The target is a TIGR03757 family integrating conjugative element protein from Pseudomonadota.

Target sequence: MLNPFRTQSGPIRFPSAVASALCVALGLANQATSAAEVTVFTDRSVTLTSADNANVVHLDTAQEIEASLAADLPADPHRAQAIVQGRLQQGGWQLQRALASAWQGVADAWGLSVSTVPAVVVDRRYVIYGESDVARAEARIEAYRRAQP

Starting binder sequence: NEEAFFIVYRAISKNFPEVKEIMKSLVEKFSSSSPSLLFKYKKEYLRGLVVARYSDDSEEAKEILKKIKKALE

All structures and binding effects are computed by a model rather than measured.

## Variant 1

The binder substitutions are tyrosine 9 to tryptophan, isoleucine 22 to phenylalanine and lysine 29 to threonine. Tyr9 contacts target Glu66 and Trp103, Ile22 contacts Ala100, Trp103 and Gln104, and Lys29 has no stable partner. The modelled interface deteriorates, and the starting design is retained. Phe22 loses target Ala100, suggesting that a ring fits less well here.

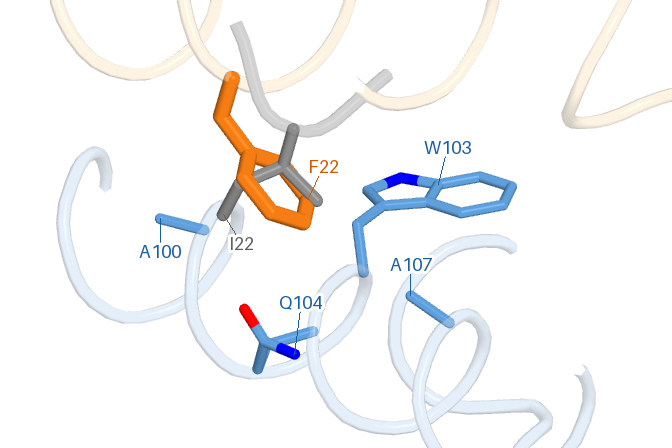
Isoleucine 22 to phenylalanine (old side chain gray, new orange) beside target Ala100, Trp103 and Gln104 (blue). In every panel, a dashed line is a polar contact in that particular model; only those that persist from model to model count as bonds in the text.

## Variant 2

This variant changes tyrosine 9 to phenylalanine, valine 19 to tyrosine and methionine 23 to proline. Tyr9 and Met23 share target Trp103, while Val19 meets Leu99 and Ala100. By the model, it is far less likely to bind. No reliable placement emerges; proline may disrupt the binder's second helix.

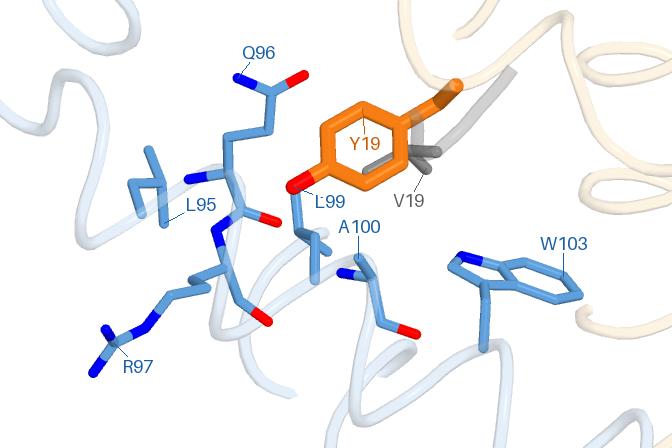
Valine 19 to tyrosine, overlaid on the earlier pose, near target Leu99, Ala100 and Trp103.

## Variant 3

Valine 8 to leucine accompanies alanine 11 to valine and valine 19 to isoleucine. Val8 lies against target Leu69, Ala70 and Val84, and Ala11 grazes Val84 and Leu88. A weaker binder is expected. Val11 and Ile19 gain contacts, but Leu8 leaves target Ala70 and Val84, so added bulk may unsettle the binder's first helix.

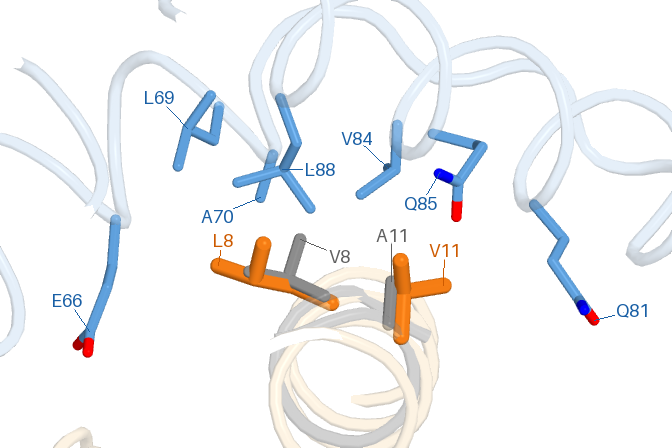
Valine 8 to leucine and alanine 11 to valine near target Leu69, Ala70 and Val84.

## Variant 4

The substitutions are leucine 37 to proline, tyrosine 41 to phenylalanine and tyrosine 45 to phenylalanine. On the target, Leu37 touches Trp110, Tyr41 hydrogen-bonds to Asp43, and Tyr45 meets Trp103 and Val106. Predicted binding is about the same, and none is kept. Phe41 disengages, perhaps offset by Phe45 reaching target Ala62 and Gln63.

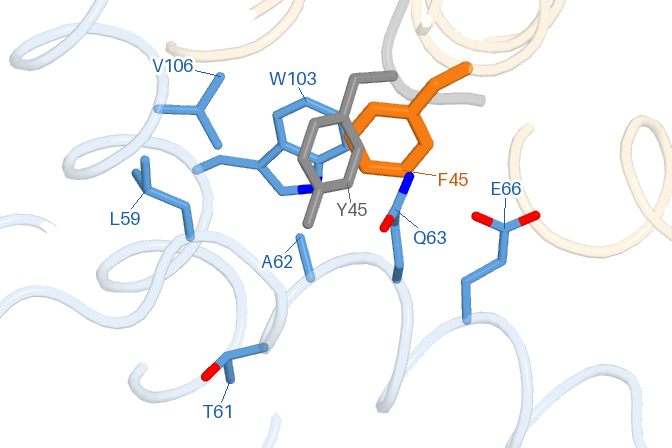
Tyrosine 45 to phenylalanine near target Ala62, Gln63 and Trp103.

## Variant 5

Alanine 11 to leucine joins asparagine 15 to valine and valine 19 to glutamate. Asn15 hydrogen-bonds to target Gln85. The set is predicted to destabilize the complex greatly. That bond disappears, and Glu19 bonds to target Gln96 but loses Leu99. A charge probably suits this nonpolar patch poorly.

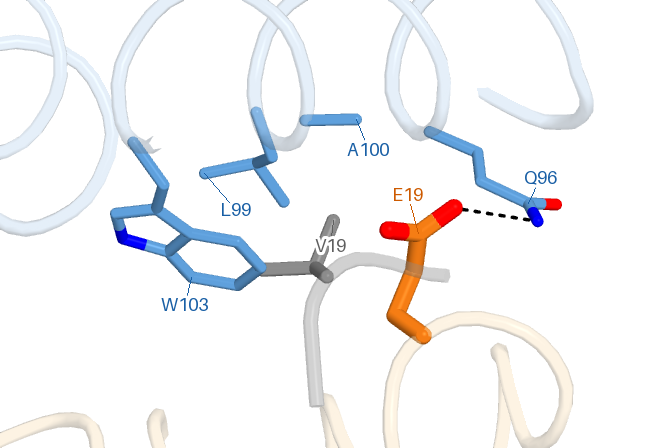
Valine 19 to glutamate near target Gln96, Leu99 and Ala100.

## Variant 6

Here tyrosine 9 to phenylalanine and isoleucine 12 to glutamine accompany valine 19 to glutamate. Ile12 bridges target Leu69 and Leu99. A much weaker binder is expected. The model cannot place it reliably, plausibly because two hydrophobic contact residues become polar.

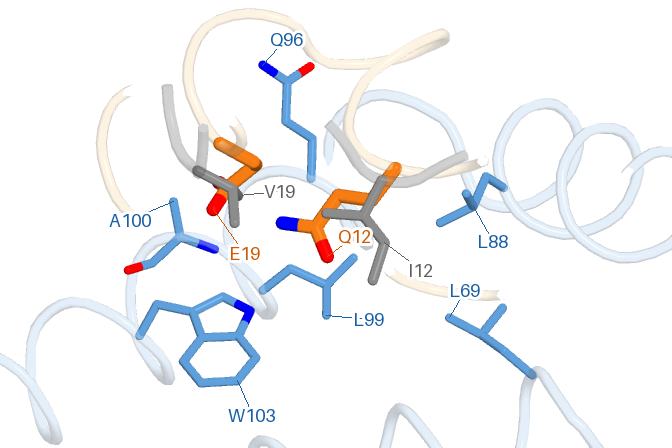
Valine 19 to glutamate and isoleucine 12 to glutamine near target Leu69 and Leu99.

## Variant 7

This variant changes isoleucine 7 to valine, phenylalanine 16 to histidine and lysine 29 to arginine. Ile7 covers target Pro77, Ala80, Gln81 and Val84; Phe16 sits among Leu88, Leu95, Gln96 and Leu99. The modelled interface deteriorates. Val7 loses target Pro77 and Val84, and His16 trades the leucines for a hydrogen bond to Gln96. Reduced hydrophobic packing is the likely cost.

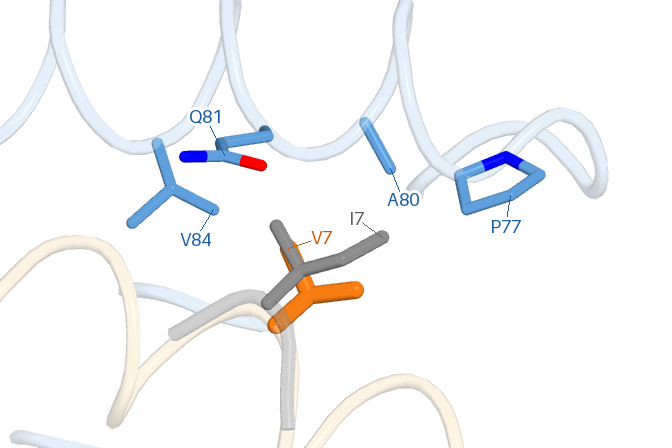
Isoleucine 7 to valine near target Pro77, Ala80, Gln81 and Val84.

## Variant 8

Asparagine 15 to leucine comes with phenylalanine 39 to threonine and leucine 49 to isoleucine. Phe39 touches target Leu59, Ser115 and Thr116, and Leu49 touches Trp103. The prediction hardly moves, so the starting design stays. Leu15 rests against target Gln85 without bonding and Thr39 disengages, suggesting that neither the bond nor the ring is essential.

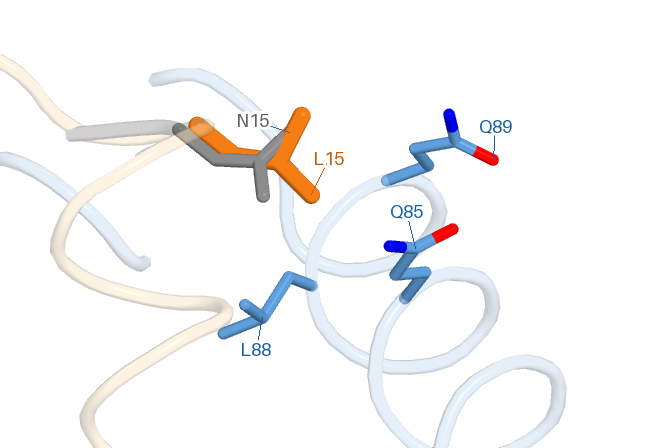
Asparagine 15 to leucine near target Gln85 and Leu88.

## Variant 9

The substitutions are phenylalanine 16 to tyrosine, at the target's leucine cluster; leucine 37 to phenylalanine, beside target Trp110; and valine 50 to isoleucine, which lacks a stable contact. Modelled binding is essentially unchanged, and none is adopted. Tyr16 keeps the packing and hydrogen-bonds to the target backbone at Leu88 and Gly92, while Phe37 moves from Trp110 to Val114 and Ser115. These effects may cancel.

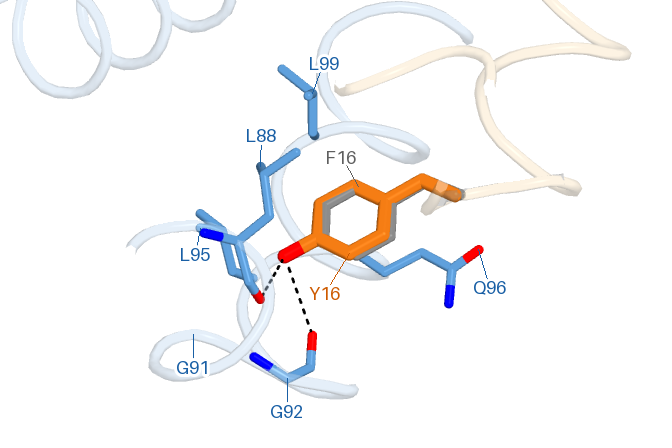
Phenylalanine 16 to tyrosine near target Leu88, Gly92 and Leu95.

## Variant 10

Phenylalanine 16 to isoleucine joins glutamate 18 to asparagine and isoleucine 22 to valine. Glu18 makes a backbone hydrogen bond to target Gln96 and, like Ile22, touches target Ala100. The modelled interface deteriorates sharply. Ile16 loses target Leu88 and Leu95, and Asn18 and Val22 detach, probably because the smaller side chains lack reach.

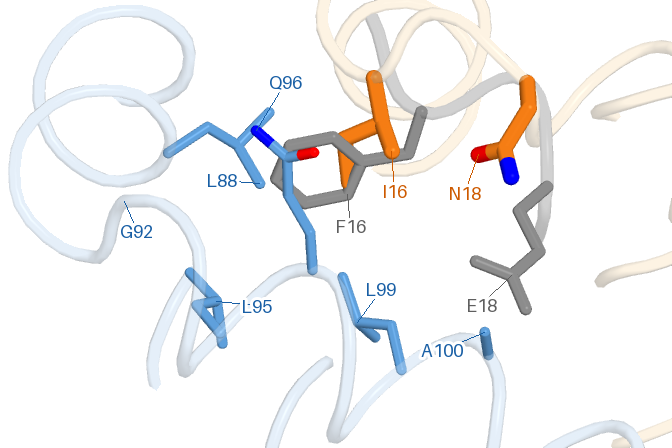
Phenylalanine 16 to isoleucine and glutamate 18 to asparagine near target Leu95, Gln96 and Ala100.

## Variant 11

This variant changes valine 8 to isoleucine, asparagine 15 to tyrosine and valine 19 to alanine, at positions touching target Leu69, Gln85 and Leu99, respectively. Binding is far less likely, by the model. Ile8 and Tyr15 preserve their contacts, but Ala19 loses target Leu99, possibly leaving a gap.

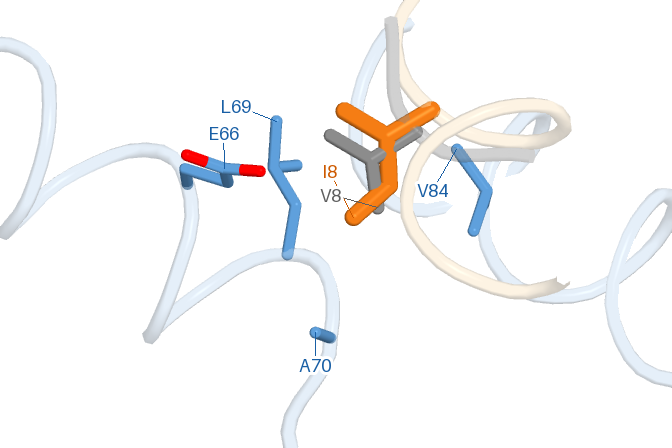
Valine 8 to isoleucine near target Leu69, Ala70 and Val84.

## Variant 12

Asparagine 15 to aspartate accompanies phenylalanine 16 to tyrosine and glutamate 44 to aspartate. Asn15 and Phe16 share target Leu88, and Glu44 brushes Gln63. Predicted binding stays level, and the starting design remains the best design so far. Tyr16 bonds to the backbone of target Leu88, perhaps balancing the lost bond to Gln85.

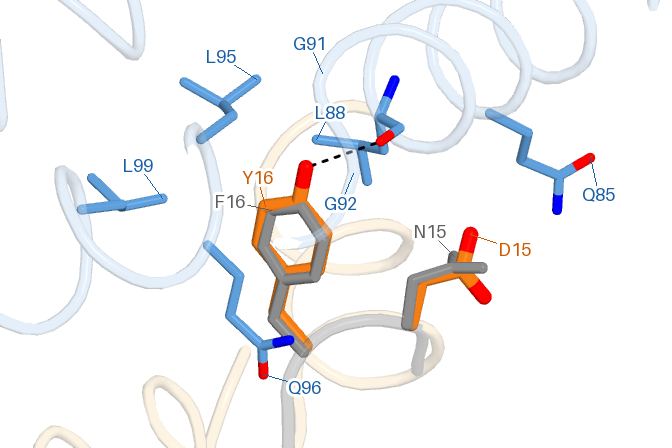
Phenylalanine 16 to tyrosine and asparagine 15 to aspartate near target Gln85 and Leu88.

## Variant 13

The substitutions are proline 17 to asparagine, lysine 40 to tyrosine and glutamate 44 to glutamine. Pro17 grazes target Gln96; Lys40 forms a salt bridge with target Asp43 and a hydrogen bond with Ser45. Severe destabilization of the complex is predicted. With no dependable pose, the cause is uncertain, though losing the charge pair or proline's rigidity could contribute.

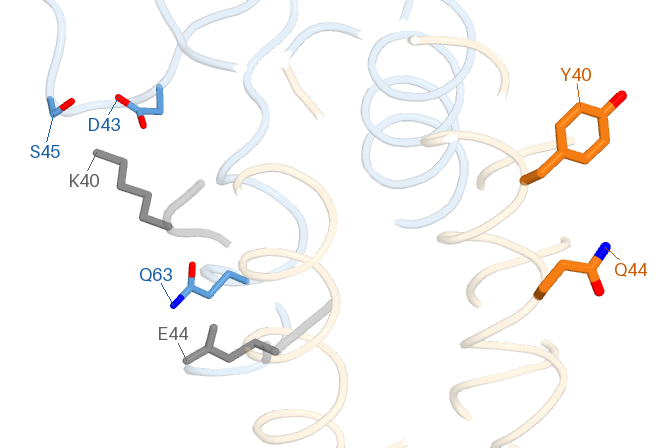
Glutamate 44 to glutamine and lysine 40 to tyrosine, overlaid on the earlier pose, near target Asp43, Ser45 and Gln63.

## Variant 14

Phenylalanine 16 to histidine comes with lysine 29 to leucine and tyrosine 41 to phenylalanine. Phe16 occupies the target's leucine cluster, and Tyr41 contacts target Asp43, Leu59 and Asp60. The variant is expected to be a far weaker binder. Leu29 reaches target Trp110, but His16 again leaves the leucines and Phe41 detaches, losses that probably compound.

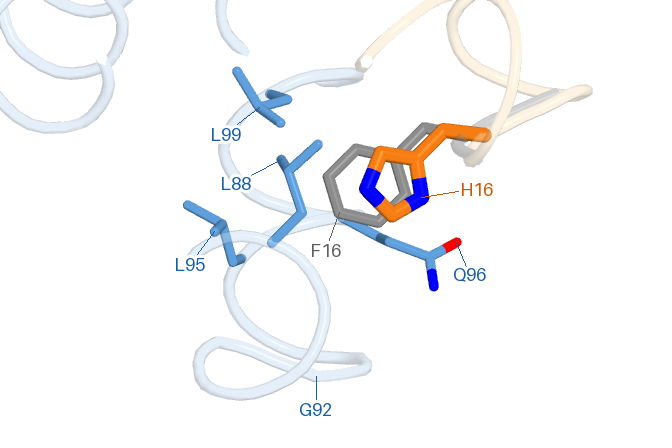
Phenylalanine 16 to histidine near target Leu88, Leu95, Gln96 and Leu99.

## Variant 15

This variant changes phenylalanine 16 to tyrosine, valine 27 to alanine and glutamate 44 to phenylalanine. Phe16 lies among the target leucines, Val27 has no stable partner, and Glu44 only skims target Gln63. The modelled interface improves, and all three substitutions are carried forward. Tyr16 bonds to the target backbone at Leu88 and Gly92, and Phe44 covers target Ala62, Gln63 and Glu66. Earlier Tyr16 variants are neutral, so Phe44 plausibly contributes, although its effect is not isolated.

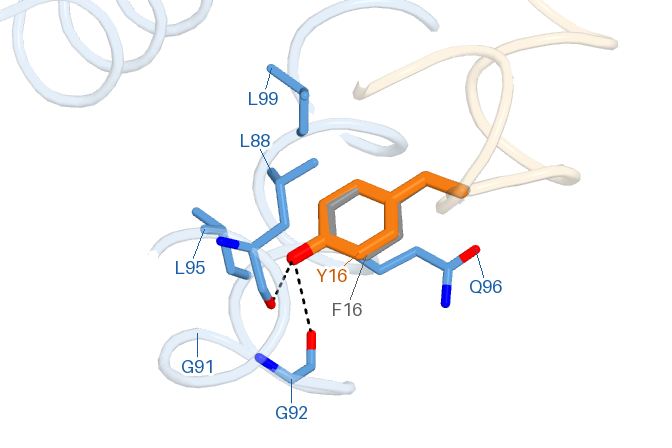
Phenylalanine 16 to tyrosine beside target Leu88, Gly92, Leu95 and Gln96.

## Variant 16

The best design so far receives valine 19 to asparagine, isoleucine 22 to phenylalanine and leucine 38 to tyrosine. Leu38 contacts target Leu59, Val114, Ser115 and Thr116. The set is predicted to destabilize the complex. Asn19 exchanges its packing for a bond to the target's Gln96 backbone, Phe22 again loses Ala100, and Tyr38 merely brushes Ser115. Lost nonpolar contact is the probable cause.

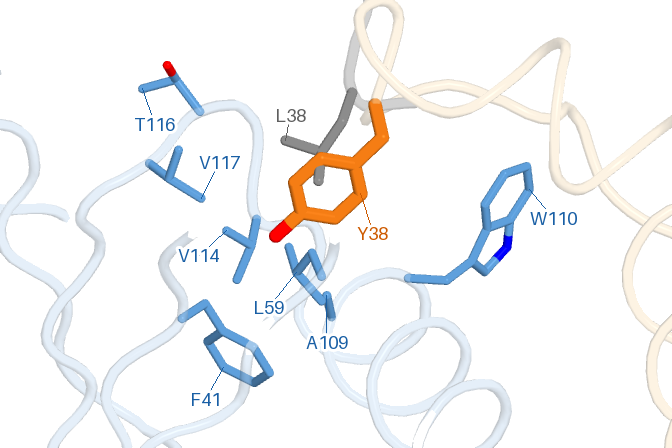
Leucine 38 to tyrosine near target Leu59, Val114 and Thr116.

## Variant 17

Leucine 37 to valine joins phenylalanine 39 to serine and alanine 52 to valine. Leu37 touches target Trp110, while Phe39 and Ala52 lack stable contacts in the best design so far. By the model, the variant is more likely to bind, and it is kept. Val37 adds target Ser113 and Val114, binder Leu38 forms a backbone-to-backbone hydrogen bond with Val114, and binder Tyr9 bonds to target Trp103. Smaller side chains may let the loop settle closer.

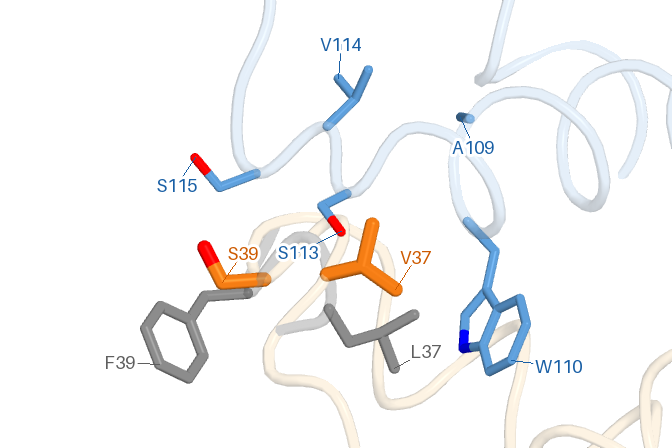
Leucine 37 to valine and phenylalanine 39 to serine near target Trp110, Ser113, Val114 and Ser115.

## What the predictions favor

Variant 17 is the best overall, carrying Tyr16, Ala27, Val37, Ser39, Phe44 and Val52. It is expected to be a much stronger binder than the starting design, and its interface is modelled with confidence.

Final binder sequence: NEEAFFIVYRAISKNYPEVKEIMKSLAEKFSSSSPSVLSKYKKFYLRGLVVVRYSDDSEEAKEILKKIKKALE

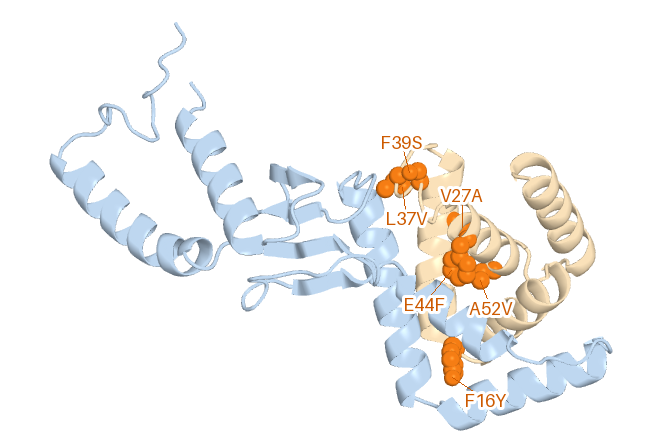
The final complex, with the target pale blue, the binder pale orange and the substituted side chains as orange spheres.

The predictions favor a closely fitted hydrophobic face. Binder Ile7, Val8, Ile12, Val19 and Ile22 supply branched aliphatic side chains for the target surface spanning Leu69, Val84, Leu99 and Ala100. Binder Tyr9, Met23, Leu26, Tyr45 and Leu49 surround target Trp103. At binder position 16, phenylalanine or tyrosine suits the target's leucine cluster.

The preferred design also places an aromatic ring at binder position 44 and compact loop residues at 37 and 39 around Leu38, although these gains appear only in combination. It keeps binder Lys40 paired with target Asp43. Binder position 15 appears more tolerant.

The predictions disfavor combinations that put polar side chains at binder position 12, histidine or isoleucine at 16, or proline at 23, or that resize Ile22 or remove Lys40. Every variant replacing Val19 is predicted to bind more weakly, and new hydrogen bonds do not appear to repay substantial losses of hydrophobic packing.